# Mutations in a helical minibinder against a Gallibacterium anatis DUF4810 protein

## The starting design

The starting design was a 78-residue minibinder that laid two helices against a DUF4810 domain-containing protein from Gallibacterium anatis.

Target sequence: MRNTKQIIIAMMGLLIVACSSNQNMYQWGGGAYASSVYTALTDESNPQEELKKLEEIVQNPEGKKIPPGLYAHMGLLYAKVGDTEKAFGFYQKEVELYPESRQFIEFISNK

Starting binder sequence: SEEELEEMRREARVVRRIAEKLEKLLEKVEEELESGSGEGEEELRLIREYIKFRLKNFYGSIEKVEKILEAAEEELSQ

In silico complex, binder last:
């Protein structure tokens, strides 16, 4: 019986937060995106293996938003493996979702 | 749910840890640029701007998540 009143109050608070959270919750892949960025700078990763993991994240976002910079990172990884067409496709996705990334994307894409 | 909030906290901690590692890399890159050796200067400037972009993304996103967590904790306490 102690749970009924607590459940109602918690559910109302969680519903409000959940609605806001879904709009601002990012799909980090459990930290895989951030870790991939770091290992790319230290040359400790295989770009093909990183892309496989990141593709799963963007294909299954579970109702969450793609975080800023993830598409840019995938574009840079595709450029590393020589897939220029996919690289530019992901750069375009980054700028469409996060216009504030345009300056950086132009910087890395021979602008 | 409380499980979702804990997962958000865990992910934010991981991203913050990585951002802190990137800050240390940025410090090393800036020190190398200031030493004035000239070797690899253009590449170091590219890496500097790349790290700055990543830090803006990670810290900007962490800030939003922490505000959501703070609001959620306040709602549960009322």
């Amino acid at each position: 019986m102690r749970n009924t009143k607590q459940i109602i109050i918690a559910m109302m608070g969680l519903l409000i937060v959940a609605c806001s959270s879904n709009q601002n919750m990012y799909q980090w892949g459990g930290g895989a995106y951030a870790s991939s960025v770091y290992t790319a700078l230290t040359d400790e990763s295989n770009p093909q293996e990183e892309l496989k993991k990141l593709e799963e994240i963007v294909q299954n976002p579970e109702g969450k938003k793609i975080p800023p910079g993830l598409y840019a990172h995938m574009g840079l990884l595709y450029a590393k493996v020589g897939d220029t067409e996919k690289a530019f496709g992901f750069y375009q996705k980054e700028v469409e979702l996060y216009p504030e990334s345009r300056q950086f994307i132009e910087f890395i894409s021979n602008k | 749910s409380e499980e979702e909030l804990e997962e958000m906290r865990r992910e934010a901690r991981v991203v913050r840890r990585i951002a802190e590692k990137l800050e240390k890399l940025l410090e090393k890159v800036e020190e190398e640029l200031e030493s004035g050796s000239g070797e690899g200067e253009e590449e170091l400037r590219l890496i500097r701007e790349y790290i700055k972009f990543r830090l803006k993304n990670f810290y900007g996103s962490i800030e939003k998540v922490e505000k959501i967590l703070e609001a959620a904790e306040e709602e549960l306490s009322q």

Binder helix 1 ran from target M25 and W28 to Y38 and L41. Helix 2 extended from target F107 and F104, past Y33 and V37, to Y26 and N24. All structures were computed, and the binding outcomes were judged from those predicted interfaces rather than measured. Each mutant was built on and compared with the current lead, initially the starting design. Mutations always refer to the binder.

## The rim and the aromatic contacts

In V14I+L46Q, the original V14 on helix 1 had grazed target G31, and L46 on helix 2 had rested against target F107. Given these mutations, the model expected improved binding, and the mutant became the current lead. I14 brushed target G30 and G31, Q46 kept F107 and reached target K111, and binder V65 gained target Y26. A polar amide may suit a rim beside a lysine, although neither mutation was tested alone.

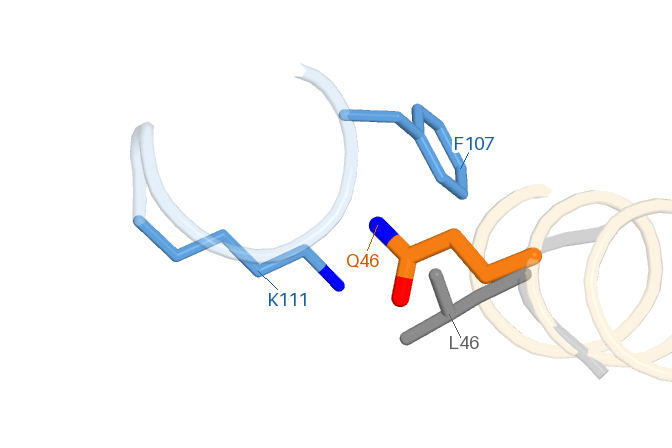
L46Q beside target F107 and K111, with the old side chain in gray, the new one in orange and target residues in blue. Here and below, any dashes link polar atoms that lie close in one sampled model; the text follows the consensus of the predictions, so the two can differ.

I14L+F53E changed the lightly engaged I14 and a helix 2 ring that lay against target G69, A72, S101 and F104. The predicted binding verdict was strongly unfavorable. The mutant could not be placed reliably on the target. Putting a carboxylate on a largely nonpolar patch was the likelier cause.

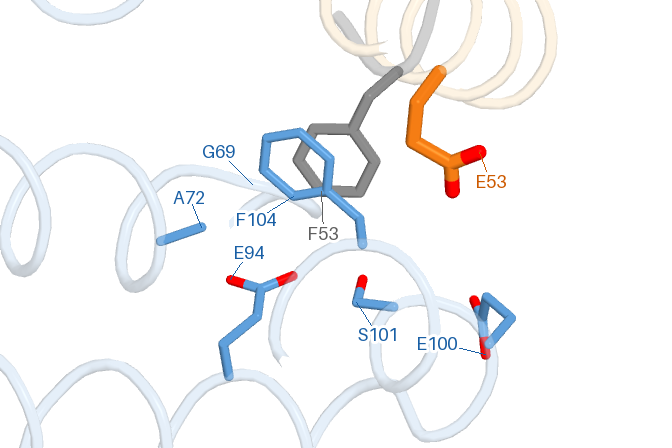
F53E laid onto the earlier design's pose, near target G69, A72, E94, E100, S101 and F104.

V15L+I51L altered a helix 1 valine touching target W28 and A34 and a helix 2 isoleucine skimming target L41. There was reason to expect much weaker binding, and no dependable pose emerged. Both mutations preserved hydrophobicity, so shape probably mattered, perhaps because leucine crowded W28.

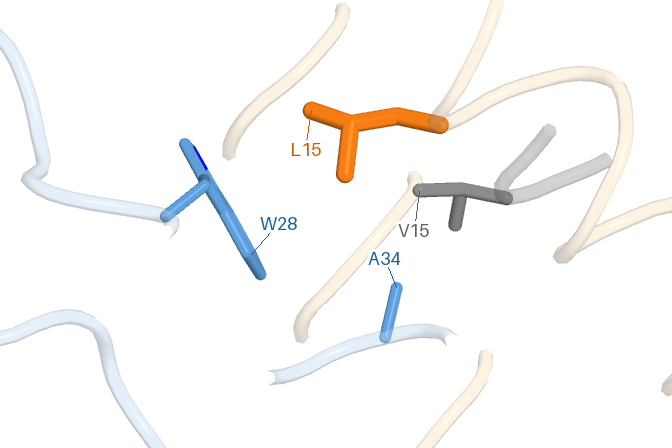
V15L beside target W28 and A34.

F58Q+S61Y replaced two helix 2 residues: F58, seated among target W28, Y33, A34 and V37, and S61, next to target Y26 and W28. The forecast against the target was very unfavorable, with the binding position left uncertain. Glutamine would give up a nonpolar ring, while tyrosine might not fit the space occupied by serine.

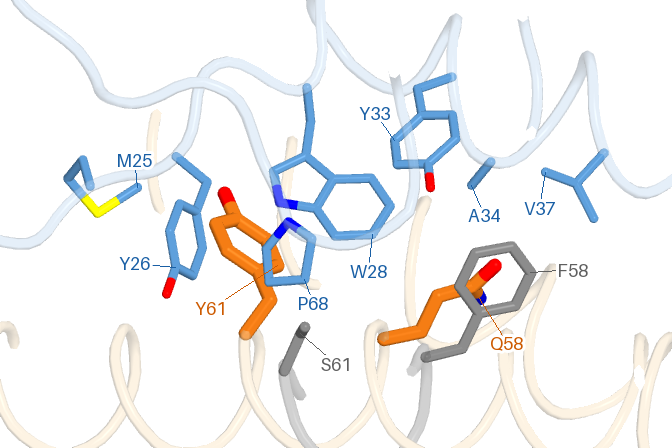
F58Q+S61Y with target Y26, W28, Y33, A34 and V37.

F58M+K64L changed the same ring together with a helix 2 lysine that only brushed target Y26. The model expected greatly diminished binding and found no convincing arrangement. Since binder K64 was peripheral, the result suggested that flexible methionine was a poor substitute for the flat ring.

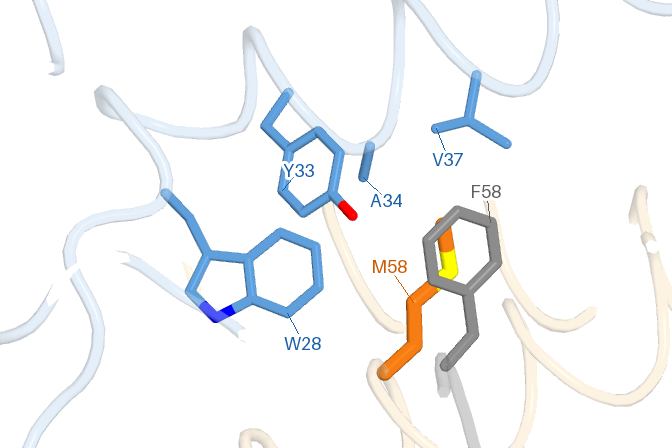
F58M among target W28, Y33, A34 and V37.

## The flanks of both helices

V15I+I68P enlarged the valine beside target W28 and A34 and replaced a helix 2 residue touching target N24. The computed verdict was heavily against this pair. I15 retained W28 but lost A34, P68 made no lasting contact, and binder V65 left target Y26, although binder K64 gained a hydrogen bond there. Proline may have disturbed the helix, and extra bulk at position 15 may again have fitted poorly.

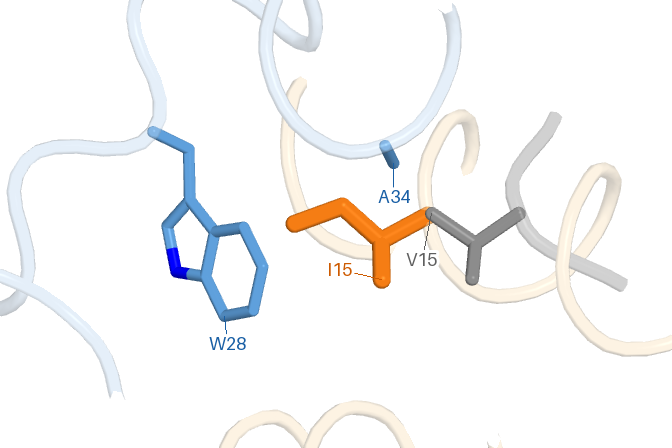
V15I beside target W28 and A34.

K21Y+L22M changed neighboring helix 1 residues that both leaned on target Y38. Much weaker binding was to be expected. Y21 stayed against Y38, M22 shifted to target L41, and binder V65 again lost target Y26. These modest rearrangements did not explain so large a decline.

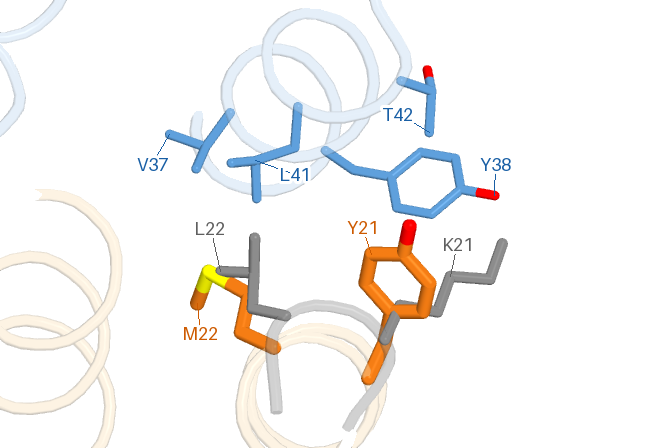
K21Y+L22M near target V37, Y38, L41 and T42.

L25F+F58L exchanged side-chain types between L25, which met target Y38 and L41 from helix 1, and F58, beside target Y33 and V37. The predicted effect was severely unfavorable, and no trustworthy complex formed. Leucine may have underfilled the F58 site, or phenylalanine may have crowded position 25.

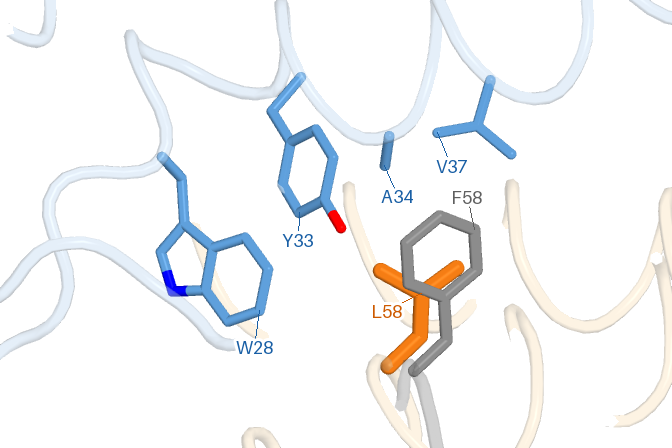
F58L among target W28, Y33, A34 and V37.

## Polar residues along the interface

In E11F+E49K, the original E11 on helix 1 had touched target W28 and G30 and hydrogen-bonded to the G30 backbone, while E49 on helix 2 lay against target F107. Given this pair, the model expected sharply diminished binding. No reliable pose remained. The lost hydrogen bonding or the charge reversal could have contributed, the latter perhaps through repulsion from nearby target K111.

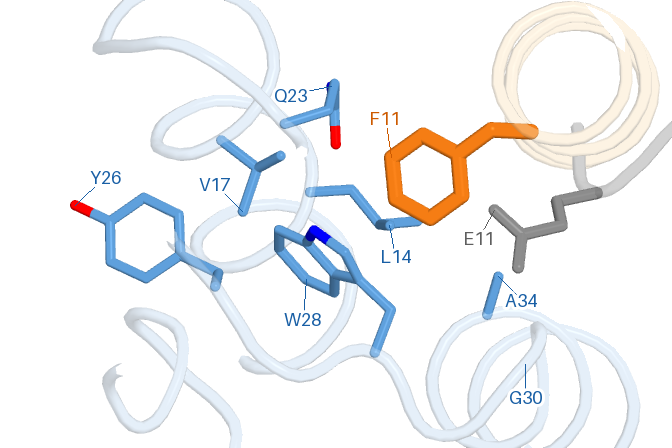
E11F near target Y26, W28, G30 and A34.

F58S+S61D shortened the ring beside target Y33 and V37 and put a charge on the position touching target Y26 and W28. The predicted verdict was markedly unfavorable, with no settled placement. Serine probably left a nonpolar cavity, and aspartate would be costly to shield from water among aromatic rings.

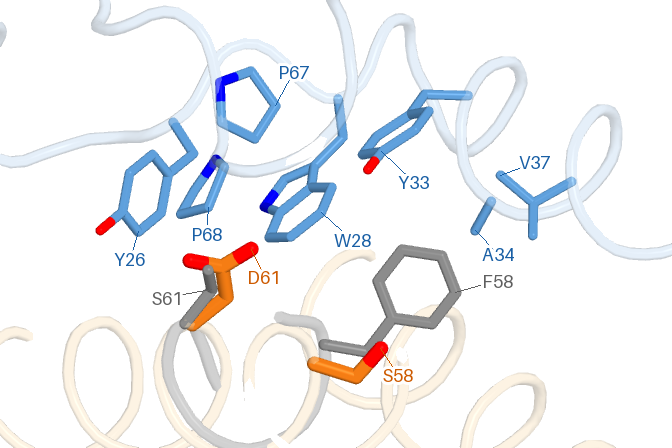
F58S+S61D laid onto the earlier design's pose, near target Y26, W28, Y33, A34 and V37.

E11Y+R54M replaced the glutamate at target W28 and G30 and a helix 2 arginine that touched target V37 and H73 and hydrogen-bonded to Y33 and the G69 backbone. There was reason to expect neither stronger nor weaker binding, so the current lead stayed. Y11 kept W28 and G30, and M54 met Y33, V37 and H73, both without the earlier hydrogen bonds. Binder L22 and Y50 gained target V37, and Y50 hydrogen-bonded to H73, possibly compensating. Tolerance of a ring at position 11 shifted suspicion toward E49K in the earlier pair.

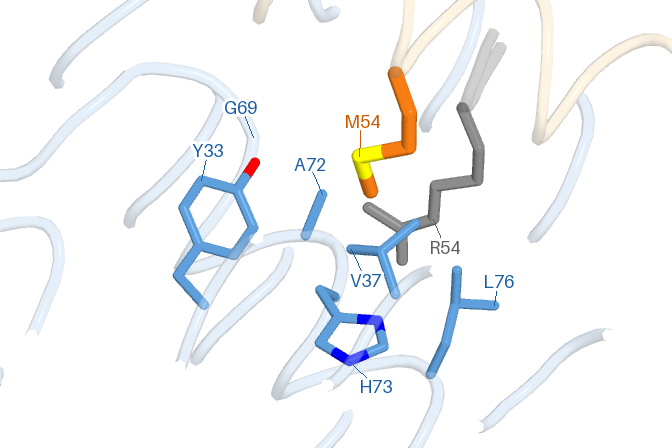
R54M among target Y33, V37, G69, A72, H73 and L76.

## The start of helix 1

E4Q+L5F changed E4, which faintly touched target N22 and M25, and L5, which had no steady target contact. The forecast was favorable, and this mutant became the current lead. Q4 hydrogen-bonded to target S21 and N22 and rested on M25, as binder E7 now did, while binder E11 lost target G30. F5 stayed off the interface. An amide can both donate and accept hydrogen bonds, which may suit these polar neighbors.

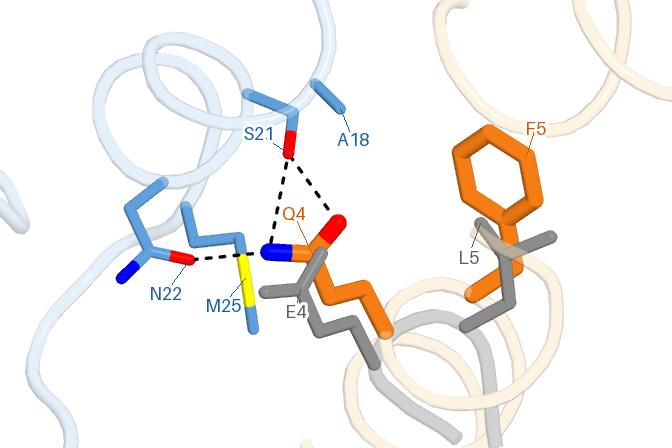
E4Q+L5F near target A18, S21, N22 and M25.

Q4E+E49L reverted that glutamine and replaced the glutamate against target F107. The model expected essentially unaltered binding, and the pair was not kept. E4 retained only the S21 hydrogen bond, L49 still touched F107, and binder F53 lost target A72. Unless L49 offset a loss, Q4 alone did not account for the preceding gain.

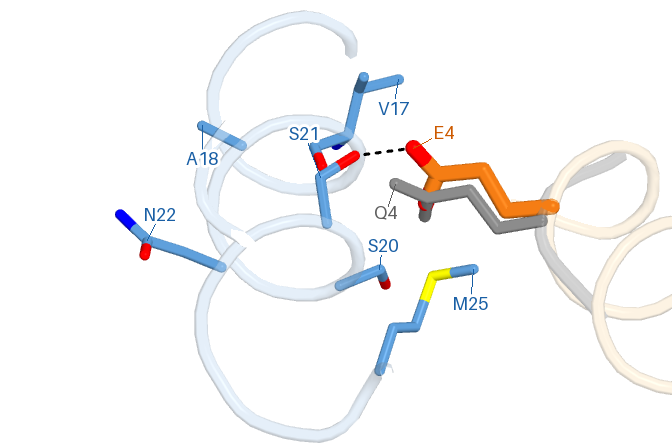
Q4E near target S21, N22 and M25.

## The central helical surface

I18Y+R54Q changed a helix 1 isoleucine against target A34 and S35 and the arginine bonded to target Y33 and G69. The predicted verdict was favorable, making this mutant the current lead. Y18 added target Y38, while Q54 kept both hydrogen bonds and the V37 contact but left H73. Binder E11 regained target G30, whereas binder F58 lost target W28 and binder L25 lost Y38. Broader ring contact and an uncharged hydrogen-bonding group may both have helped.

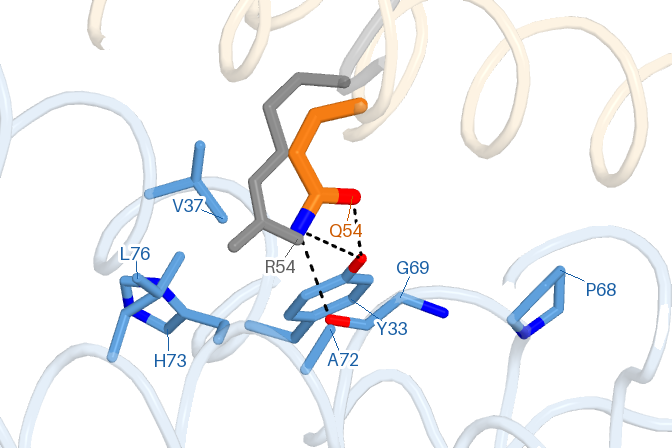
R54Q among target Y33, V37, G69, A72 and H73.

F53A+F58A removed the rings resting on target G69, A72, S101 and F104 and on target Y33, A34 and V37, respectively. There was reason to expect far weaker binding. The model could not dock the mutant with confidence, presumably because methyl groups left both patches uncovered.

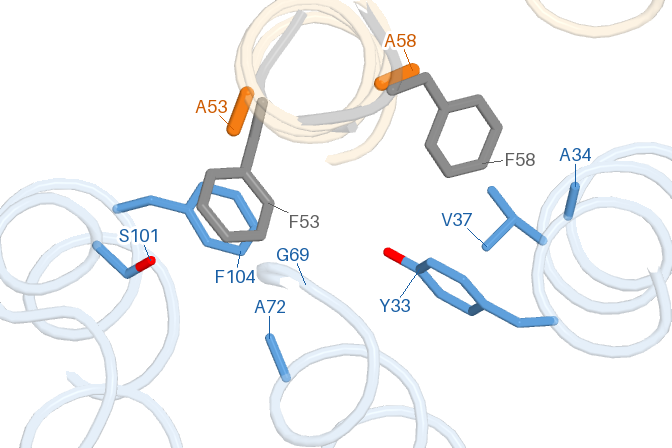
F53A+F58A laid onto the earlier design's pose, near target Y33, A34, V37, G69, A72, S101 and F104.

## The target's loops and the Y38 patch

M8K+K64H replaced a helix 1 methionine against target M25 and the binder lysine grazing target Y26. No appreciable effect was predicted, and the current lead stayed. K8 kept M25 and hydrogen-bonded to the Y26 backbone, while H64 rested on Y26 and bonded to the target N24 backbone. However, K8 approached the like-charged target K64, which lost its salt bridge with binder E7. Gains and losses may have cancelled.

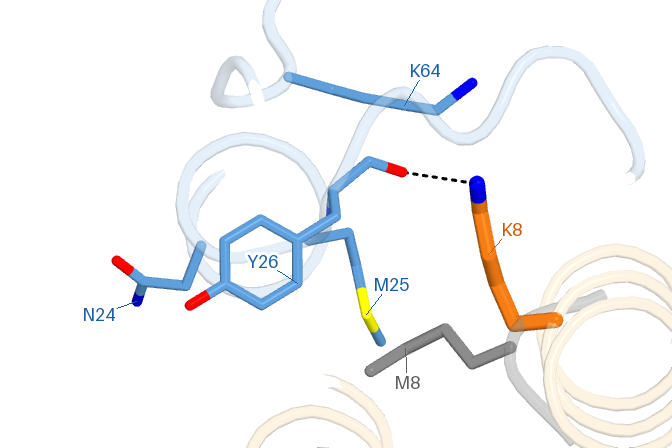
M8K near target N24, M25, Y26 and K64.

Y18F+I47V removed the hydroxyl from the ring touching target A34, S35 and Y38 and shortened a helix 2 residue skimming target L41. The model expected about the same binding, and the mutations were not retained. F18 and V47 kept those contacts, suggesting that the hydroxyl contributed little.

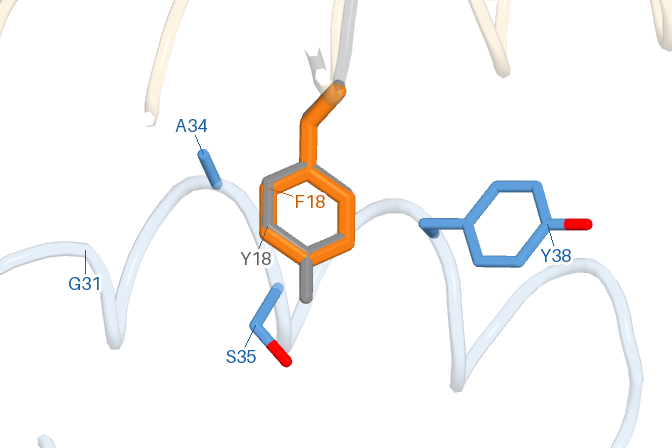
Y18F beside target G31, A34, S35 and Y38.

## What the predictions favored

The best design carried E4Q+L5F+V14I+I18Y+L46Q+R54Q. It had a confidently modelled interface and was predicted to bind far better than the start.

Final binder sequence: SEEQFEEMRREARIVRRYAEKLEKLLEKVEEELESGSGEGEEELRQIREYIKFQLKNFYGSIEKVEKILEAAEEELSQ

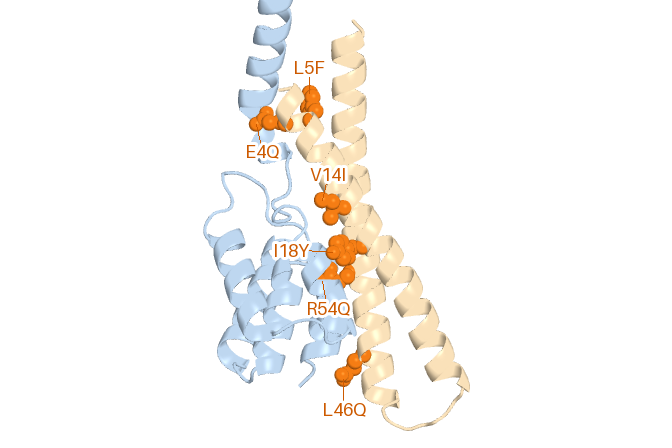
The final complex, with the target in pale blue, the binder in pale orange and side chains differing from the start as orange spheres.

The predictions favored phenylalanine at binder position 58, against target Y33, A34 and V37, and at 53, against target A72 and F104. Every mutant replacing either fared much worse, though always with a second mutation. Binder Y50, never varied, spanned target V37, L41, L76 and F104 and hydrogen-bonded to H73. Around this core, the predictions favored an aromatic ring at 18 reaching target Y38 and glutamine at 54 bonding to target Y33 and G69, although arginine and methionine were also accommodated there. The rim accepted polar side chains at 4 and 46.

Small V15 and S61 beside target W28 appeared best left intact, as did K21, L22 and L25 near target Y38 and L41. With the caveat that all mutations were paired, the predictions argued against shrunken or polar replacements for the phenylalanines, extra bulk at 15 or 61, charge at 61, lysine at 49 and proline at 68.